Designing a nanobody against a putative pterin-4-alpha-carbinolamine dehydratase

An alanine at the very end of the target chain offers a binder an exposed backbone to grip, just beyond a helix bearing a phenylalanine and an aspartate. The target is a putative pterin-4-alpha-carbinolamine dehydratase from Chloroflexota. All structures and binding outcomes here are computational estimates, and none has been measured.

Target: MNETDLLNRHPVELPAGTPTLTPDAVEKMLPLVPGWDLADEGKGLHRRQRFADFVSAIAFVNRVAELAEVEQHHPDIHVTGYRWLDLDLSTHSIGGLSDNDFIMAAKINRLFDEAA

Starting nanobody: EVQLLESGGGLVQAGDSLRLSCAASGRTGGPYAYGWFRQAPGKEREFVAAISGSGSRTYYADSVKGRFTISRDNAKNTVYLQMNSLKPEDTAIYYCAADLVPRSLSDVRAEDFDYWGQGTQVTVSS

This is the structural model for those sequences.
């Protein structure tokens, strides 16, 4: 499995009781989403990004919001220190990480690349 | 809080190839982009190549386009610069750099990069 496979997939609704990803699965998938780290004792993914200013951070937040609405899987979004963005992904219905979180992390990384 | 360590430099003949490596470590939440810069004696530091954090976008200085390739291996957290068809004018200290801020990479400058390695010497004799 590679980054392109994640980008071609879409989050799907997972029933309560669906197992979270194993630690081994998570460890193999993290290199596919550079810039994201494990958080919340392995239950989430976190990315922290500095922007040039408040307007550019908010502009990027709006792009993330559009993506999350299309995909129906939403990160927690925090802007602090006027130009620092923290994004947290988790699959709340199962209490941890699923493929959905990695799919969204990869697509959010693509949004960063589009600014390049 | 990002540490960058270059390796792979050395003395080679014109026409030879070298691959430079840049091992990245330190804080989580990696850089937006990585770059290679070089500085010849008595010259200003100049841009060589850049790669986005995902690896999907690459950019090259005109002087190296077609000869050099920037790439990365996320599992090893390492950025590479493959240098083919080396010329004496490629002689320089090569620096790996990291840029934390989203921006267009088509015209980046050294001052856009937040973290720098110590550099590795490449010497190309004729």
């Amino acid at each position: 499995m590679n980054e392109t496979d994640l980008l071609n997939r879409h989050p799907v609704e997972l029933p309560a009781g669906t197992p979270t990803l194993t630690p081994d699965a998570v460890e193999k998938m993290l290199p596919l989403v550079p810039g994201w780290d494990l958080a919340d004792e392995g239950k989430g993914l976190h990315r922290r990004q500095r922007f040039a200013d408040f307007v550019s951070a908010i502009a990027f937040v709006n792009r993330v919001a559009e993506l999350a609405e299309v995909e129906q899987h939403h990160p927690d979004i925090h802007v602090t220190g006027y130009r620092w963005l923290d994004l947290d992904l988790s699959t709340h219905s199962i209490g941890g990480l699923s493929d959905n979180d990695f799919i969204m992390a990869a697509k959010i990384n693509r949004l960063f690349d589009e600014a390049a | 809080e990002v540490q960058l360590l270059e390796s792979g430099g050395g003395l080679v003949q014109a026409g030879d190839s070298l691959r430079l490596s840049c091992a990245a470590s330190g804080r989580t939440g990696g850089p937006y982009a990585y770059g290679w810069f070089r500085q010849a004696p008595g010259k200003e530091r100049e841009f060589v190549a850049a790669i986005s954090g995902s690896g999907s976008r690459t950019y090259y200085a005109d002087s190296v386009k077609g000869r050099f390739t920037i790439s990365r291996d996320n599992a090893k957290n390492t950025v590479y610069l493959q240098m083919n068809s080396l010329k004496p004018e490629d002689t320089a200290i090569y620096y790996c750099a990291a840029d934390l801020v989203p921006r267009s990479l088509s015209d980046v400058r050294a001052e856009d990069f937040d973290y720098w390695g110590q550099g590795t010497q490449v010497t190309v004799s004729s």

Numbering runs sequentially along each chain, without an antibody scheme. Initially, the binder's CDR1 reaches target D37 and F112, its CDR2 surrounds target D113, and its CDR3 runs past target Q49 to A52 and the terminal A116. Each trial alters the parent sequence, meaning the best binder so far.

Is predicted binding diminished in the R57M/R103W variant? Yes, and no reliable pose emerges. In CDR2, R57 packs against target D113 and A116 and hydrogen-bonds to the D113 backbone, a bond methionine's side chain cannot supply. R103 in CDR3 only grazes target A115 and A116. Either substitution could be responsible.

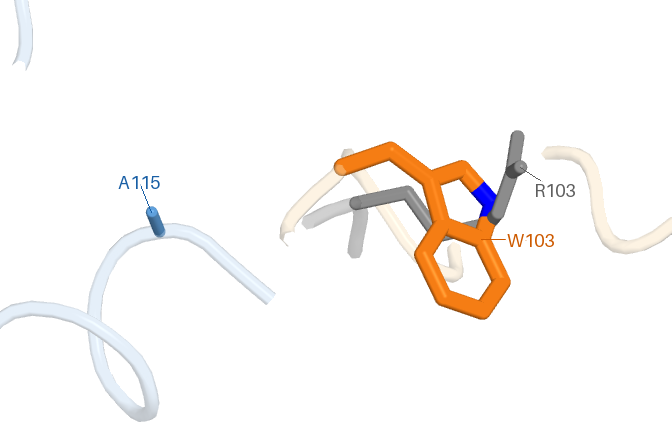
R103W beside target A115, with the old side chain gray, the new one orange and the target blue. These views use one predicted model apiece and draw its polar contacts as dashes; the description keeps to bonds found in a majority of the models.

What happens to predicted affinity when G30D/S54R is introduced? It falls, and the pose becomes uncertain. G30 in CDR1 brushes target G35 and R47, while S54 in CDR2 hydrogen-bonds to target D113. Arginine would complement that aspartate's charge, but either larger residue may lack room.

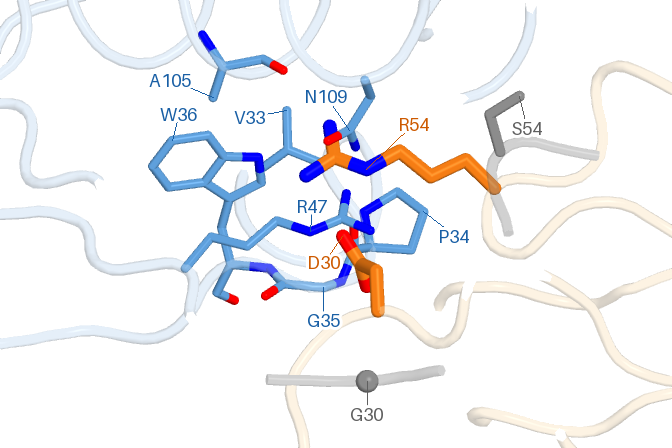
G30D/S54R laid onto the parent's pose, near target P34, G35, W36 and R47.

Does G53T/P102L favour binding or disfavour it? The model disfavours it and cannot place the binder confidently. G53 in CDR2 skims target P34 and D113, and P102 in CDR3 nestles against target Q49, F51 and F112. Both replacements add bulk, so crowding is plausible.

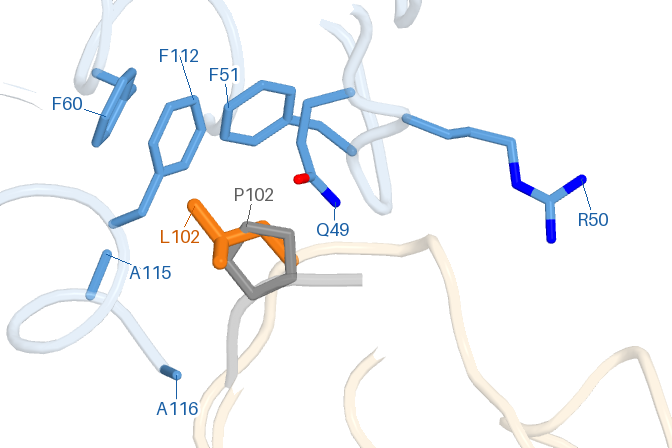
P102L among target Q49, F51 and F112.

Is computed binding diminished by L100Y? Yes, with no dependable pose. L100 in CDR3 hydrogen-bonds to target Q49 through its backbone, which tyrosine shares. The contacts leave the loss unexplained, though the ring might disturb the loop.

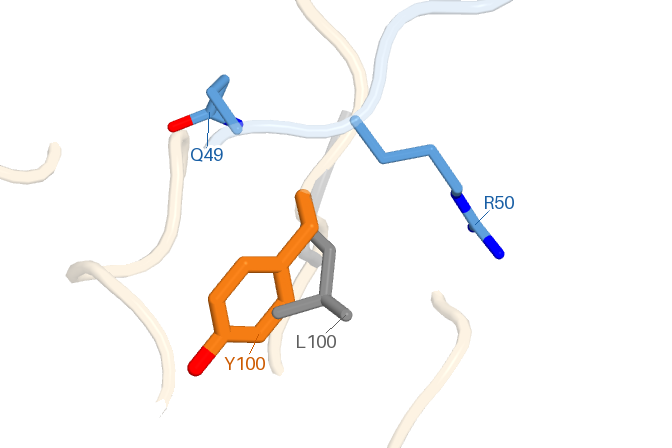
L100Y near target Q49 and R50.

What happens to expected affinity with S52G/D114R? It drops, and the binder's placement is unresolved. Glycine removes the CDR2 hydroxyl that bonds to target D113. In CDR3, arginine replaces the salt-bridge partner of target R50 with a like charge. Either could hurt.

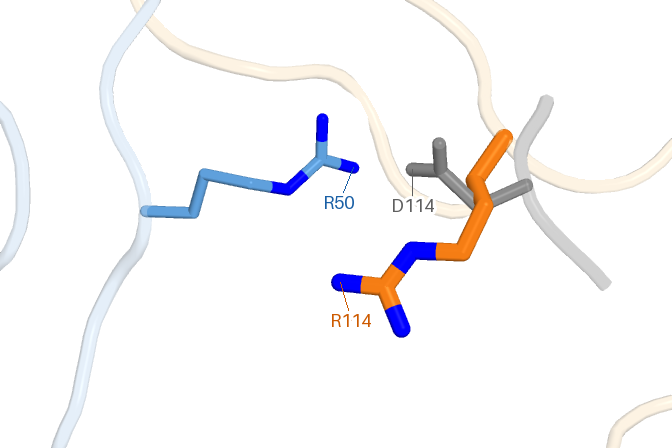
D114R beside target R50.

Does L100S/D114E favour predicted binding or disfavour it? It disfavours it, leaving no trustworthy pose. Serine keeps the backbone that bonds to target Q49, and glutamate keeps the charge facing target R50. Leucine's bulk or aspartate's shorter reach may therefore matter.

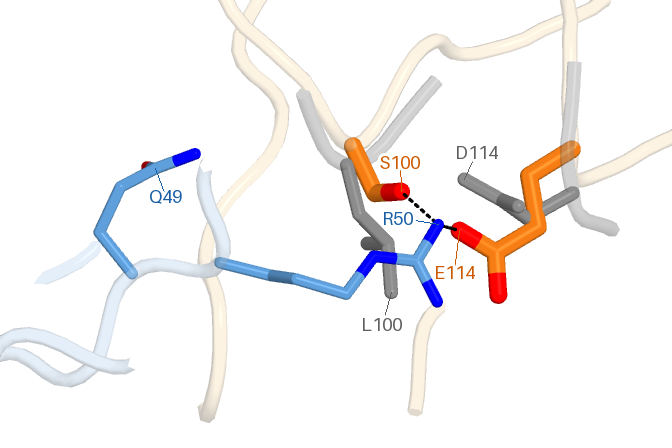
L100S/D114E near target Q49 and R50.

Is modelled binding diminished in the L105F variant? Yes, and again the pose is uncertain. L105 in CDR3 rests on target A116, and their backbones share a hydrogen bond. A rigid aromatic ring may fit this close approach poorly.

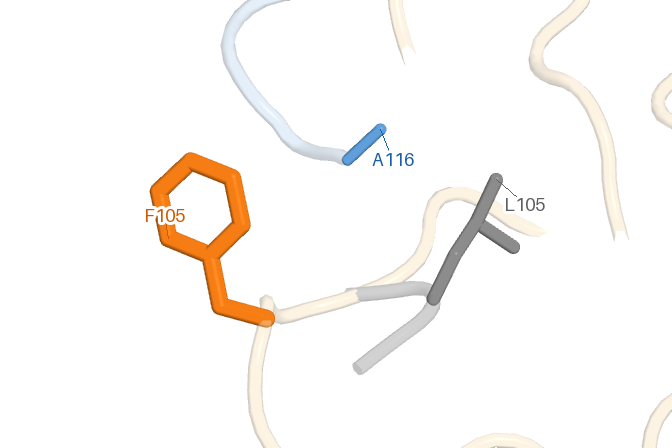
L105F laid onto the parent's pose, beside target A116.

What happens to predicted affinity when S52T/S104P is introduced? It rises, and this variant becomes the parent sequence. The contacts do not explain why. Binder S52 bonded to target D113 and binder S104 to the target A115 backbone, yet their replacements make only glancing contact. Binder Y59 also loses its bond to target A116. Proline may stiffen CDR3 helpfully, but neither substitution is tested alone.

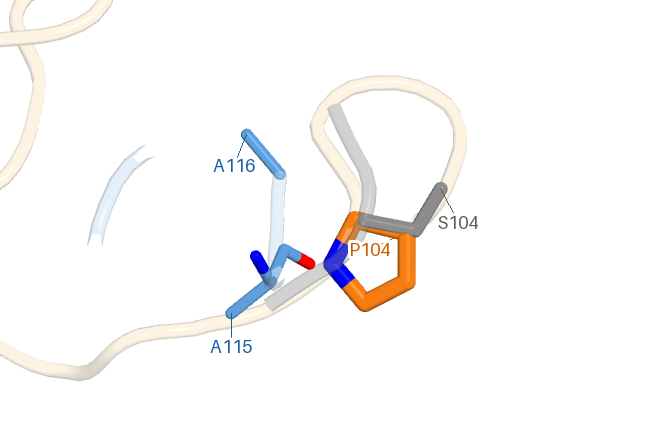
S104P beside target A115 and A116.

Does P31T/P102V favour binding or disfavour it? It favours it in the model, and both substitutions carry forward. V102 keeps proline's packing on target Q49, F51 and F112 and adds a hydrogen bond between its backbone and that of target R50. Valine has the amide hydrogen proline lacks, a plausible source of the gain. However, CDR1 changes too. T31 grazes target R47 and Q49 where proline had no steady contact, and binder T28 and G29 lose their bonds to target D37. Binder G30 now bonds to target Q49, and binder Y32 packs on target A116.

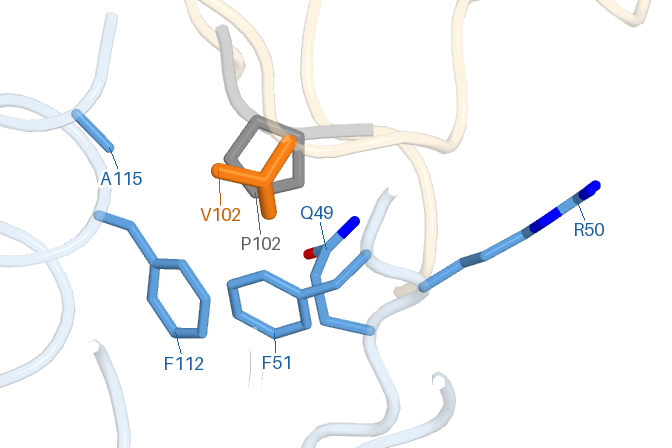
P102V among target Q49, R50, F51 and F112.

Is predicted binding diminished by G29R? No, it is about the same, so the parent sequence stays. Glycine in CDR1 only skims target G35, D37 and R48. Arginine leans on D37 without forming a salt bridge, and binder Y59 packs on target A116 and regains its bond there, to no clear benefit.

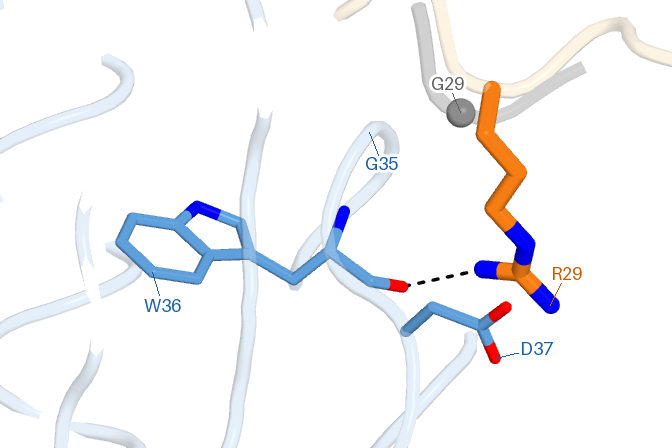
G29R near target G35, W36 and D37.

What happens to computed affinity with V101W? It falls. Tryptophan covers the same target residues as valine, R50, F51 and A52, while neighbouring binder L100 loses its backbone bond to target Q49. The larger ring probably nudges CDR3 away from that strand.

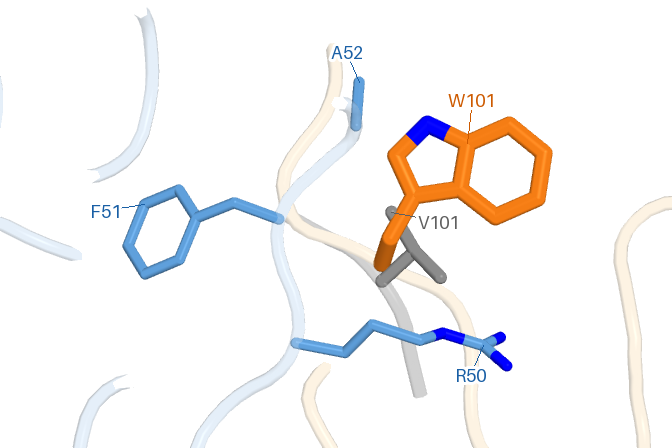
V101W against target R50, F51 and A52.

Does S54D/P104I favour predicted binding or disfavour it? It strongly disfavours it, and no convincing pose remains. Aspartate puts a negative charge where serine bonded to the likewise negative target D113. Isoleucine removes proline's constraint beside target A115 and A116. Repulsion and a looser loop could each contribute.

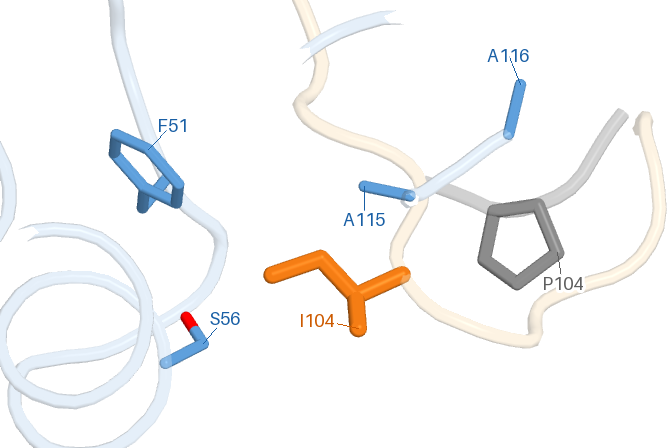
P104I laid onto the parent's pose, near target F51, A115 and A116.

Is modelled binding diminished in the L100T/V102L variant? Yes, sharply. T100 retains the backbone bond to target Q49. L102 keeps its bond to target R50 and its packing on F51 and F112, and it trades Q49 packing for A115 packing and a backbone bond to A52. Binder S56 gains a backbone bond to target D113, but binder Y32 loses its hold on target Q49 and F112. Leucine may displace that tyrosine, although threonine's share is unknown.

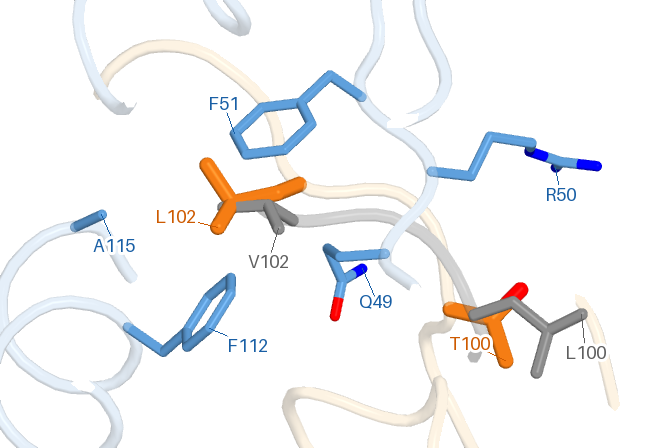
L100T/V102L near target Q49, R50, F51, F112 and A115.

What happens to expected affinity when T52N is introduced? It falls steeply, with no reliable pose. Threonine only brushes target D113 and A116, so lost contacts hardly explain this. Asparagine's longer amide may unsettle CDR2 around D113.

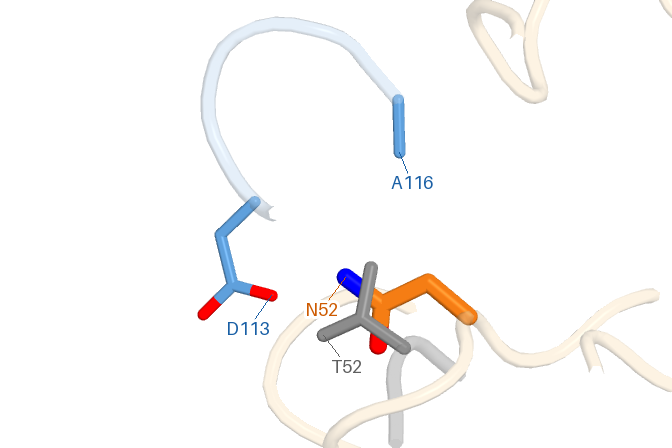
T52N beside target D113 and A116.

Does R57P/L105I favour binding or disfavour it? The prediction disfavours it. I105 preserves leucine's packing and backbone bond at target A116. P57 still packs on target D113 and A116 but loses arginine's bond to the D113 backbone, and binder S56 loses its bond to D113 too. This points toward the proline without clearing the isoleucine.

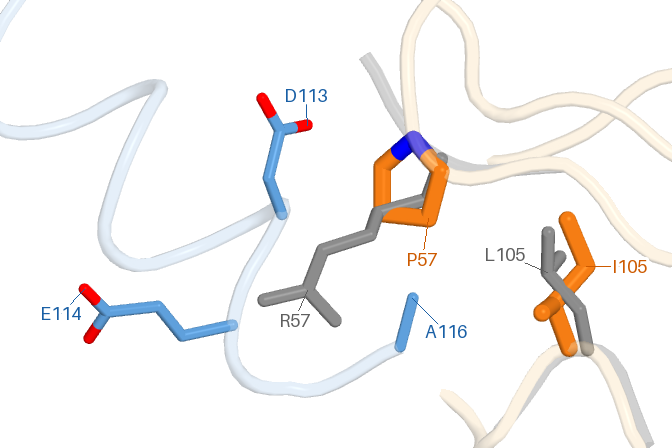
R57P/L105I near target D113, E114 and A116.

Is predicted binding diminished by G29Q? Yes, greatly. Like glycine, glutamine only grazes target G35 and D37, and binder Y32 stops packing on target Q49. CDR1 may shift, but size alone cannot explain the loss, since the larger arginine is tolerated.

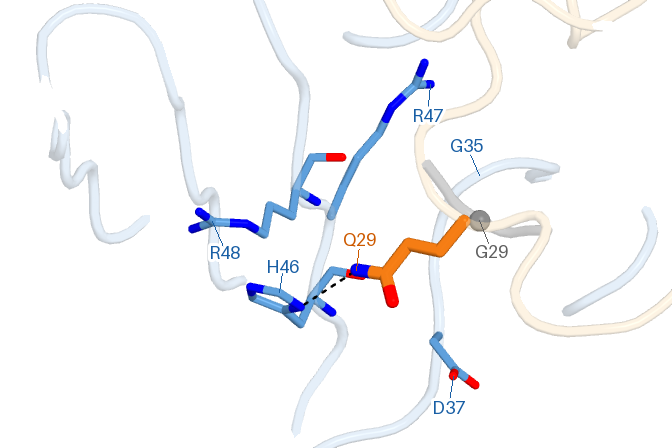
G29Q near target G35, D37 and R48.

What happens to computed affinity with G29S? It rises, and serine is kept. Where glycine made only glancing contact, serine packs on target G35 and hydrogen-bonds to target D37. Binder Y59 regains its hold on target A116, but that also occurs with G29R, so the new D37 bond is the likelier explanation.

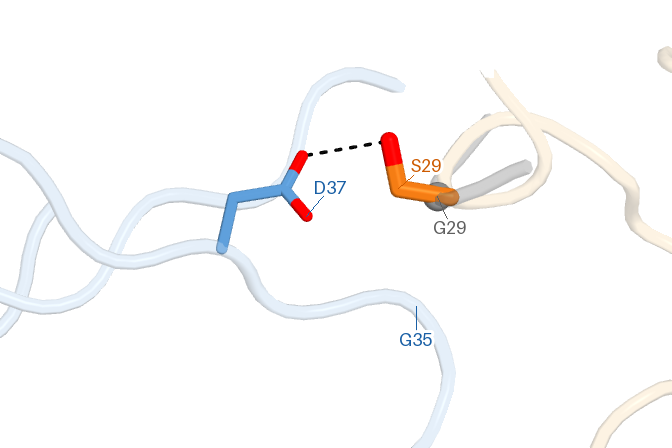
G29S beside target G35 and D37.

The best design overall carries G29S/P31T/S52T/P102V/S104P. It is predicted to bind far better than the starting nanobody, with a confidently modelled interface in which binder T52 now hydrogen-bonds to target D113.

Final nanobody: EVQLLESGGGLVQAGDSLRLSCAASGRTSGTYAYGWFRQAPGKEREFVAAITGSGSRTYYADSVKGRFTISRDNAKNTVYLQMNSLKPEDTAIYYCAADLVVRPLSDVRAEDFDYWGQGTQVTVSS

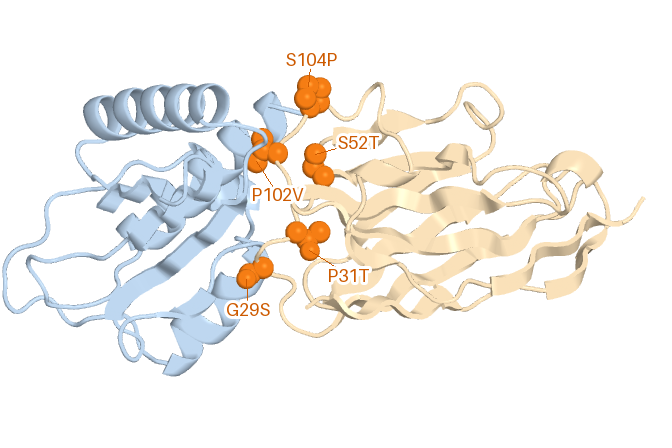
The final complex, with the target pale blue, the binder pale orange and the changed side chains as orange spheres.

What does this target want from a binder? Around target D113, the predictions favor small hydroxyl side chains at binder positions 52, 54 and 56, backed by arginine at 57. Target D37 is best met by serine at 29, and target R50 by aspartate at 114. Along target Q49 to A52, they favor leucine at 100 and compact valines at 101 and 102, with the backbones of 100 and 102 free to hydrogen-bond. Binder Y32 holds target F112 and joins binder Y59 and L105 around the terminal A116.

The predictions argue against aromatic rings at binder positions 100, 101 and 105, asparagine at 52 and glutamine at 29. Charged residues at 54, leucine at 102 and replacements for R57 or D114 also look risky, though that evidence comes only from paired substitutions.